The starting design is a nanobody of 119 residues set against a DUF3850 domain-containing protein from Clostridium. The structures and outcomes described here come from computational assessment of the interface, not from experiment. Both chains are numbered sequentially, with no antibody numbering scheme.

Target: MEYKLNISEKDFNDIYFGRKKFLVRNDNIDFKIGDILILKEYENEKYTGNIMHRVITYIENNNAYLKEDFLILGIAEISKLYT

Starting design: QVKLQESGGGLVQPGESLTLSCAVSVRDFSKLQFGWYRQAPGKQREMVASILRNGNAYYLDSVKGRFTVSRDNTKNTVKLQMNSLKPEDTAIYYCNAIESTEDDVSDYWGQGTQVTVSS

In silico complex, binder last:
Amino acid sequence: MEYKLNISEKDFNDIYFGRKKFLVRNDNIDFKIGDILILKEYENEKYTGNIMHRVITYIENNNAYLKEDFLILGIAEISKLYT
Amino acid sequence: QVKLQESGGGLVQPGESLTLSCAVSVRDFSKLQFGWYRQAPGKQREMVASILRNGNAYYLDSVKGRFTVSRDNTKNTVKLQMNSLKPEDTAIYYCNAIESTEDDVSDYWGQGTQVTVSS
């Protein structure tokens, strides 16, 4: 599956440059390992025009330290572009 | 619609340099982001460099410090400066553009240009 997600400018920059390799989400989406994320950069609720693609490599749910309906998505760069 | 045309490929010796150019035909170049990809025989296509609307660039680890991507919003061109070329850089190099709005994302590709570094 392919999902478009809005992320902050800070998260976008940290992920784009490889400093952050995960997302914390509560979108109520049944994500699967191998799903493709189109990450769209928003600044002050406005789309900046920047995107990037990531693949879900790990899903952390059913963790007592997470608030209900939250999960952690491990993400990686895609070595082959989705077309 | 977006059209991309790569140029600048060729045959070179190890340690030499090449500059790839991508001519972009589009209504508004400043709204695109770009990437350079390469594909060697028997290998998967891989991202070599990307450049965002604001000029921020990211590189494949094996080319960092040797390759530089740039964009010229006045000439509607994207360039890849390739220095200190090695035989393992031999591949077809493709220009990629992403046109995105709040609602839609479209990918565009050039036909590729061959880069060959003699062994």

The binder's CDR2 lies against a target helix bearing Tyr16 and Phe17, with Leu52 between Tyr16 and the target's Asn50. CDR3 reaches the target's Lys4, Lys40 and Tyr42, on strands, and Tyr47, in a loop. Gln33 of CDR1 holds the target's Ile51, and framework Trp109 rests on its Leu81. Each design below alters the incumbent, the best binder so far.

The binder bearing Asn54 to Tyr and Ser100 to Arg is predicted to engage the target less tightly than the starting design does. Asn54 only grazes the target's Asn50, whereas Ser100 hydrogen-bonds to its Tyr47 and Gly49 backbone and lies against Ile51. The variant has no reliable pose. Arginine may overfill the serine's niche, though the tyrosine could also contribute.

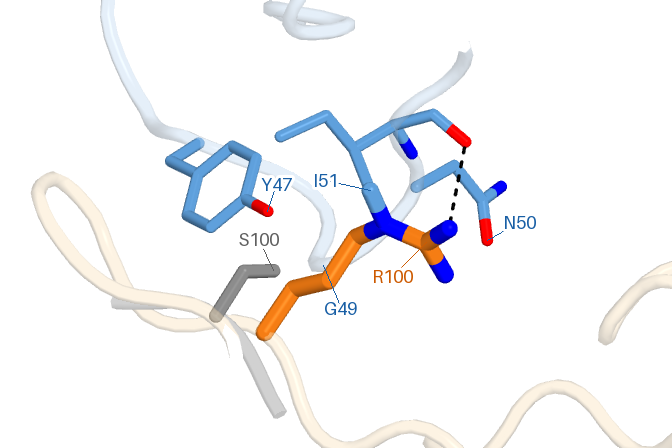
Ser100 to Arg near the target's Tyr47, Gly49, Asn50 and Ile51, with the old side chain gray, the new one orange and target residues blue. Throughout, dashed lines are the polar contacts of just the one model drawn; only those that persist from model to model count as bonds in the text.

Versus the incumbent, the variant with Leu52 to Tyr and Glu102 to Asp is expected to be the weaker binder. Leu52 packs against the target's Tyr16 and Asn50. Glu102 lies along its Tyr42 and Tyr47, hydrogen-bonding to Tyr42 and, through its backbone, to Lys40. No dependable pose emerges, and either added bulk at 52 or shorter reach at 102 might explain it.

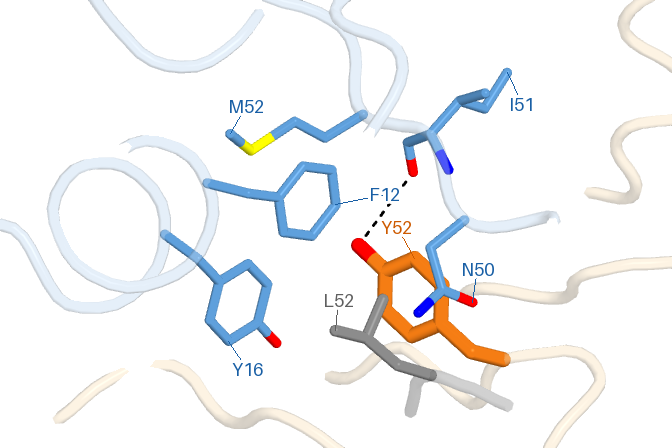
Leu52 to Tyr among the target's Phe12, Tyr16, Asn50, Ile51 and Met52.

Computed for Leu52 to Gln alone: weaker binding to the target. The model cannot place this variant with confidence. Glutamine is close to leucine in size but polar and unbranched, which suggests that the spot beside the target's Tyr16 needs a well-fitted hydrophobic group.

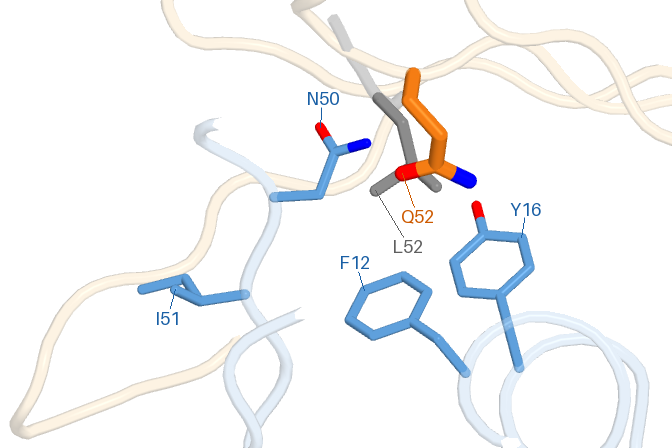
Leu52 to Gln beside the target's Phe12, Tyr16, Asn50 and Ile51.

The binder bearing Val105 to Asp is predicted to engage the target more tightly than the incumbent does. Valine merely brushes the target's Lys4, Ile38 and Ile51, while aspartate forms salt bridges with Lys4 and Lys40 and packs against Ile51. Nearby, the binder's Gln33 and Ile98 lose their packing on Ile51, and Ser100 gives up its bond to Gly49 but settles against Tyr47. Pairing a carboxylate with the lysines apparently outweighs the losses, and this design becomes the incumbent.

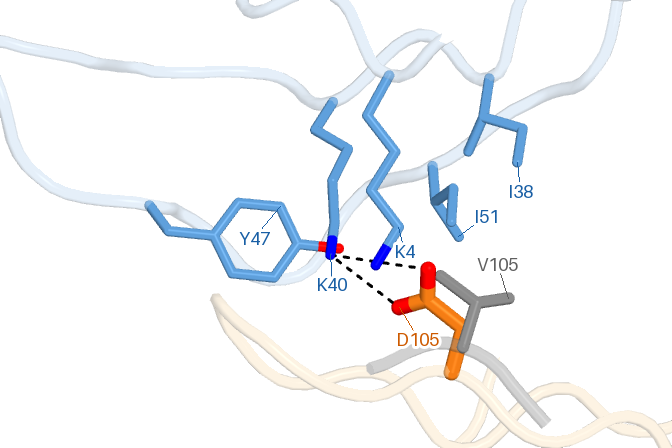
Val105 to Asp with the target's Lys4, Ile38, Lys40, Tyr47 and Ile51.

Against that incumbent, the variant with Ser100 to Ile and Thr101 to Asp is modelled as a far weaker binder, with no trustworthy pose. Isoleucine lacks the hydroxyl that Ser100 offers the target's Tyr47. Thr101 bonds to the target's Lys40 through its backbone, so a new side chain could disturb that bond by reshaping the loop. The two effects cannot be separated.

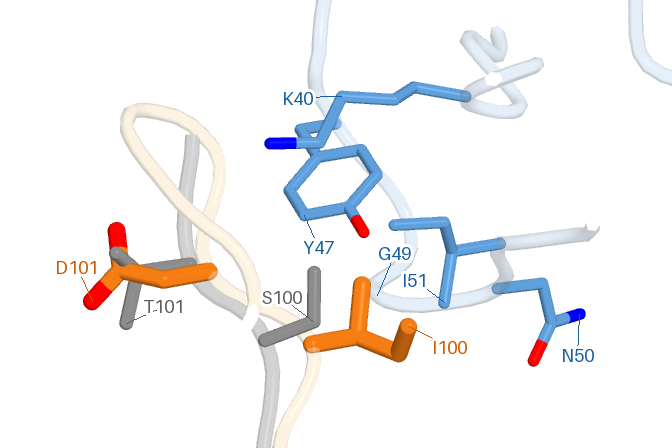
Ser100 to Ile and Thr101 to Asp, laid onto the earlier design's pose, near the target's Lys40, Tyr47, Gly49, Asn50 and Ile51.

Computed for Asp103 to Glu: essentially unaltered binding. Aspartate sits at the fringe of the target's Lys4 and Lys40, and glutamate only skims Lys4. The longer acid finds no firm partner, and Asp103 stays.

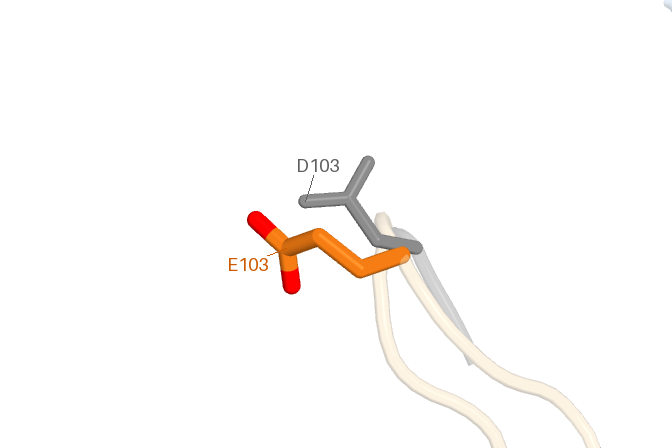
Asp103 to Glu, with no target residue close enough to be drawn.

The binder bearing Gln33 to Glu and Glu102 to Phe is predicted to engage the target far less tightly than the incumbent does. Its pose is uncertain, but the chemistry suggests possible causes. Glutamate lacks the amide NH with which Gln33 can bond to the target's Ile51 backbone, and phenylalanine cannot reproduce Glu102's hydrogen bond to the target's Tyr42.

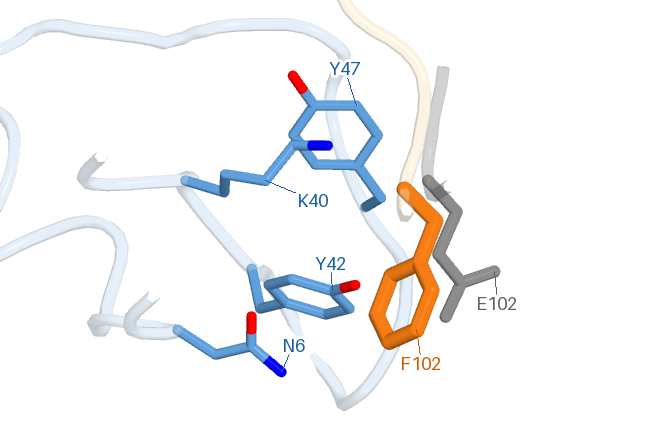
Glu102 to Phe, laid onto the earlier design's pose, near the target's Asn6, Lys40, Tyr42 and Tyr47.

Versus the incumbent, the variant with Leu52 to Val and Glu102 to Asp is expected to be much the weaker binder. Both substitutions keep the chemical class but remove a carbon, and no convincing pose results. Valine may fall short of the target's Tyr16 and Asn50, or aspartate of its Tyr42.

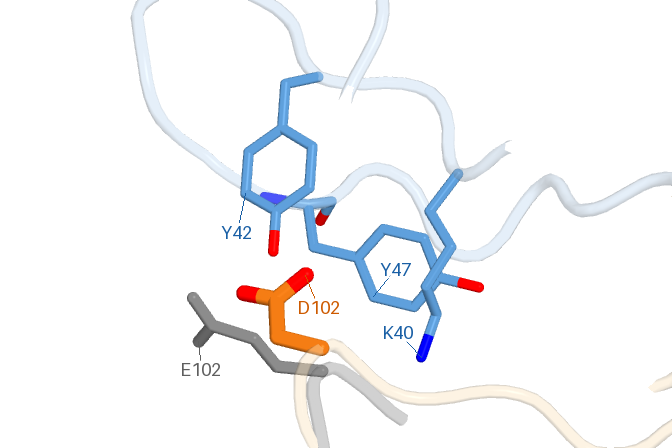
Glu102 to Asp, laid onto the earlier design's pose, near the target's Lys40, Tyr42 and Tyr47.

Computed for Gly55 to Ser with Ala57 to Ser: tighter binding to the target. Position 55 has no steady contact before or after, and position 57 stays at the margin of the target's Tyr16 and Phe17. Elsewhere, the binder's Gln33 regains its packing on Ile51 and the Tyr58 backbone bonds to Tyr16. The serines' own contacts do not explain the gain, which may reflect a shift in CDR2. Both are carried forward.

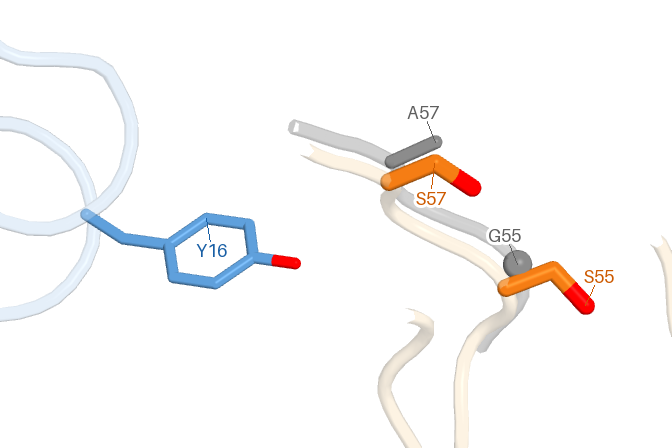
Gly55 to Ser and Ala57 to Ser near the target's Tyr16.

The binder bearing Ser50 to Ile and Leu52 to Phe is predicted to engage the target far less tightly than the incumbent does. Ser50 hydrogen-bonds to the target's Tyr16 through both backbone and side chain, while Leu52 fits among its Phe12, Tyr16 and Asn50. The variant cannot be placed reliably, plausibly because it removes a hydroxyl and crowds Tyr16.

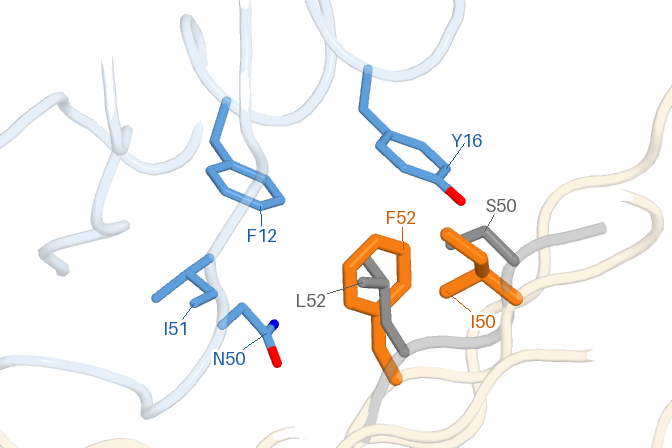
Ser50 to Ile and Leu52 to Phe beside the target's Phe12, Tyr16, Asn50 and Ile51.

Versus the incumbent, the variant with Asn56 to Tyr and Tyr58 to Asn is expected to be the stronger binder. Tyr56 keeps the asparagine's backbone bond to the target's Tyr16 and its packing against Phe17. Asn58 surrenders the tyrosine's contacts with Phe17 and Glu77, but holds on to Tyr16 and adds a hydrogen bond to its backbone. The binder's Ser50 loses some packing. An aromatic ring at Phe17 and an amide at Tyr16 may be the better arrangement, and the pair joins the incumbent.

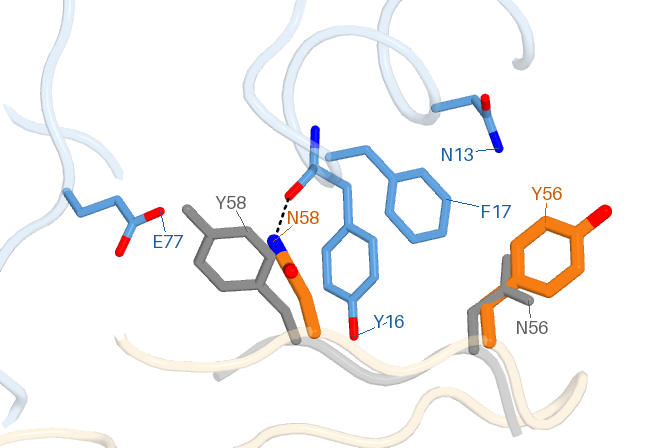
Asn56 to Tyr and Tyr58 to Asn with the target's Asn13, Tyr16, Phe17 and Glu77.

Computed for Asp103 to Glu on this new background: about the same binding. Either residue bonds to the target's Lys4 through its backbone, so side-chain length seems to matter little. A bond appears between the binder's Gln44 and the target's Lys80 without evident benefit, and the incumbent stands.

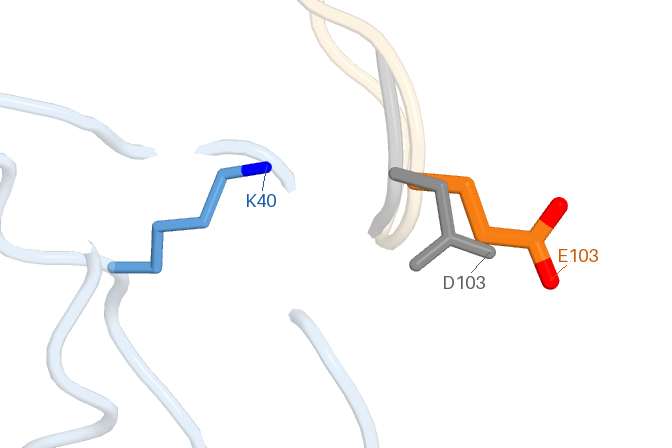
Asp103 to Glu near the target's Lys40.

The binder bearing Ser100 to Gln and Thr101 to Lys is predicted to engage the target far less tightly than the incumbent does. Small residues that bond to the target's Tyr47 and Lys40 give way to long ones, and no credible pose remains. Glutamine may be too large, and the new lysine may be repelled by the target's own.

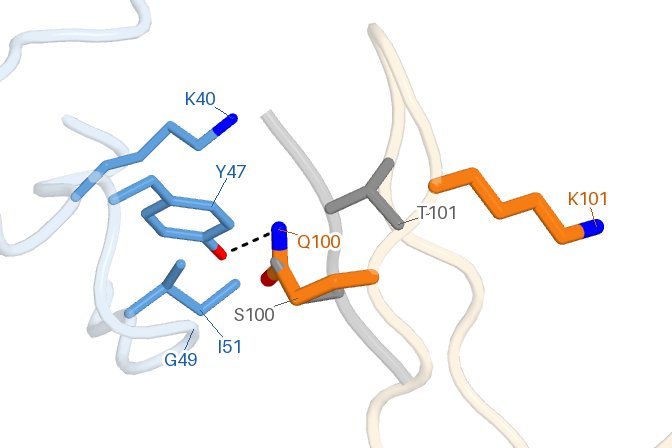
Ser100 to Gln and Thr101 to Lys near the target's Lys40, Tyr47, Gly49 and Ile51.

Versus the incumbent, the Arg53 to Ile variant is modelled as the stronger binder. Isoleucine forfeits the arginine's hydrogen bond to the target's Thr48 backbone, yet keeps the packing against Gly49 and the backbone bond to Asn50. The neighbouring Leu52 renews its contact with the target's Phe12. A compact hydrophobic group may cover the glycine at less cost than a flexible, charged one. Ile53 is kept.

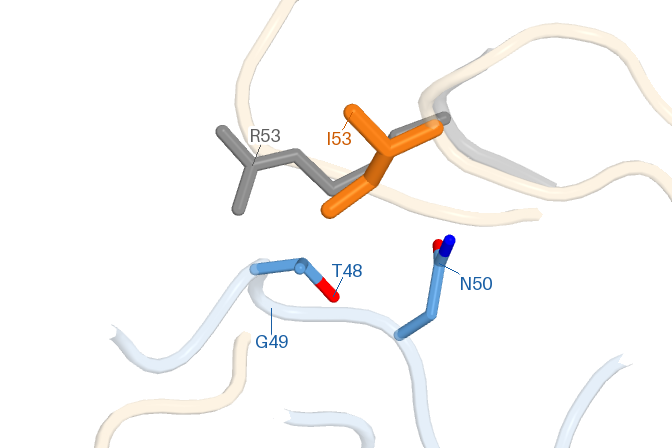
Arg53 to Ile over the target's Thr48, Gly49 and Asn50.

Computed for Ser57 to Ala, a reversion: no appreciable change in binding. Both residues hardly reach the target's Tyr16 and Phe17. The hydroxyl seems dispensable on this background, although the incumbent retains it.

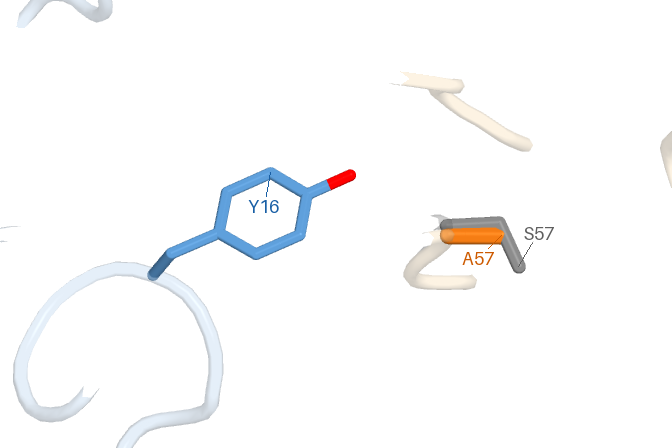
Ser57 to Ala near the target's Tyr16.

The binder bearing Asn58 to Val and Thr101 to Ile is predicted to engage the target far less tightly than the incumbent does. Val58 packs against the target's Tyr16 and Phe17, but the position's hydrogen bonds to Tyr16 disappear. Ile101 loses the backbone bond to Lys40 and only grazes Tyr47, and the binder's Glu102 no longer packs on Tyr42. New packing by its Ser50, Ile53 and Tyr56 apparently cannot replace the lost polar anchors.

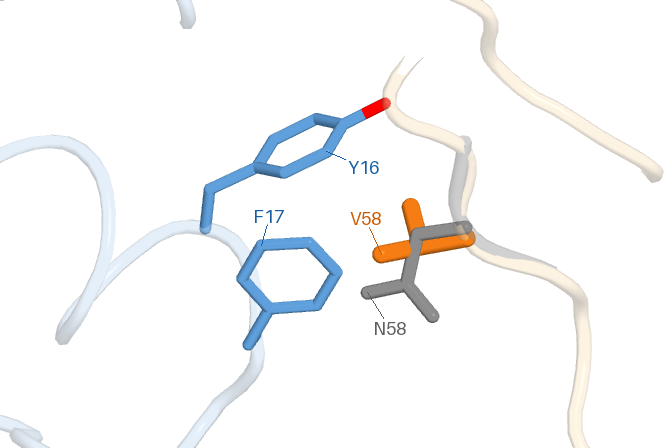
Asn58 to Val beside the target's Tyr16 and Phe17.

Versus the incumbent, the Ser100 to His variant is expected to be a far weaker binder. Histidine still lies against the target's Tyr47 but makes no hydrogen bond to it. The binder's Thr101 and Glu102 also lose their backbone bonds to Lys40, and Glu102 its bond to Tyr42. A larger residue here seems to displace the adjoining stretch of CDR3, consistent with the other enlargements at 100.

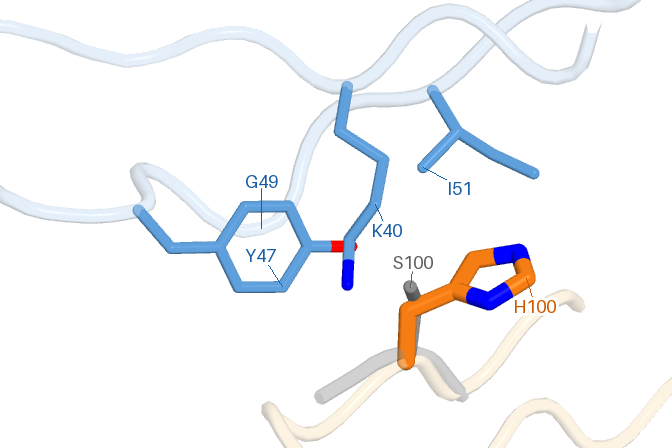
Ser100 to His near the target's Lys40, Tyr47, Gly49 and Ile51.

The best design overall carries Arg53 to Ile, Gly55 to Ser, Asn56 to Tyr, Ala57 to Ser, Tyr58 to Asn and Val105 to Asp. It is predicted to bind far better than the starting design, with a confidently modelled interface.

Final design: QVKLQESGGGLVQPGESLTLSCAVSVRDFSKLQFGWYRQAPGKQREMVASILINSYSNYLDSVKGRFTVSRDNTKNTVKLQMNSLKPEDTAIYYCNAIESTEDDDSDYWGQGTQVTVSS

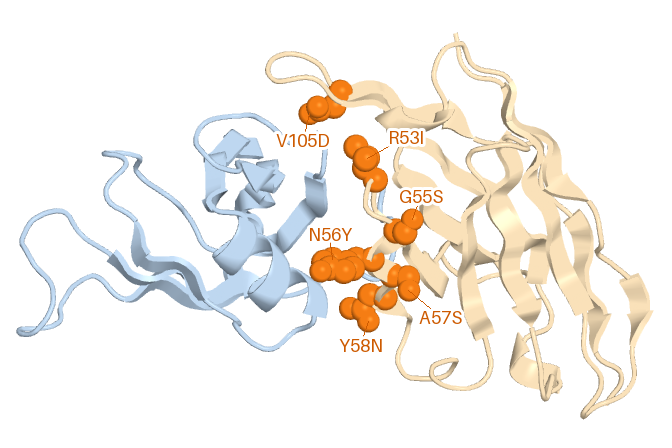
The whole final complex, with the target pale blue, the binder pale orange and the side chains that differ from the start as orange spheres.

The predictions favor a binder that holds the target's Tyr16 and Phe17 with CDR2, and its lysines and neighbouring tyrosines with CDR3. In CDR2, that means a medium-sized hydrophobe, Leu52, the hydrogen-bonding Ser50 and Asn58, an aromatic Tyr56 against Phe17, and a compact nonpolar Ile53 over Gly49. In CDR3, it means an acid at 105 for Lys4 and Lys40, a small hydroxyl-bearing Ser100 for Tyr47, and Thr101 and Glu102 left in place to bond to Lys40 and Tyr42. The binder's Gln33 holds Ile51, and its framework Tyr37, Arg45 and Met47 meet the target's Ser79 and Leu81. Position 57 accepts alanine or serine, and 103 either acid.

The changes most clearly disfavored are polarity at 52 and bulk at 100. Resizing Leu52 or replacing Gln33, Ser50, Thr101 or Glu102 also looks risky, as does a hydrophobe at 58, though that evidence comes only from paired substitutions.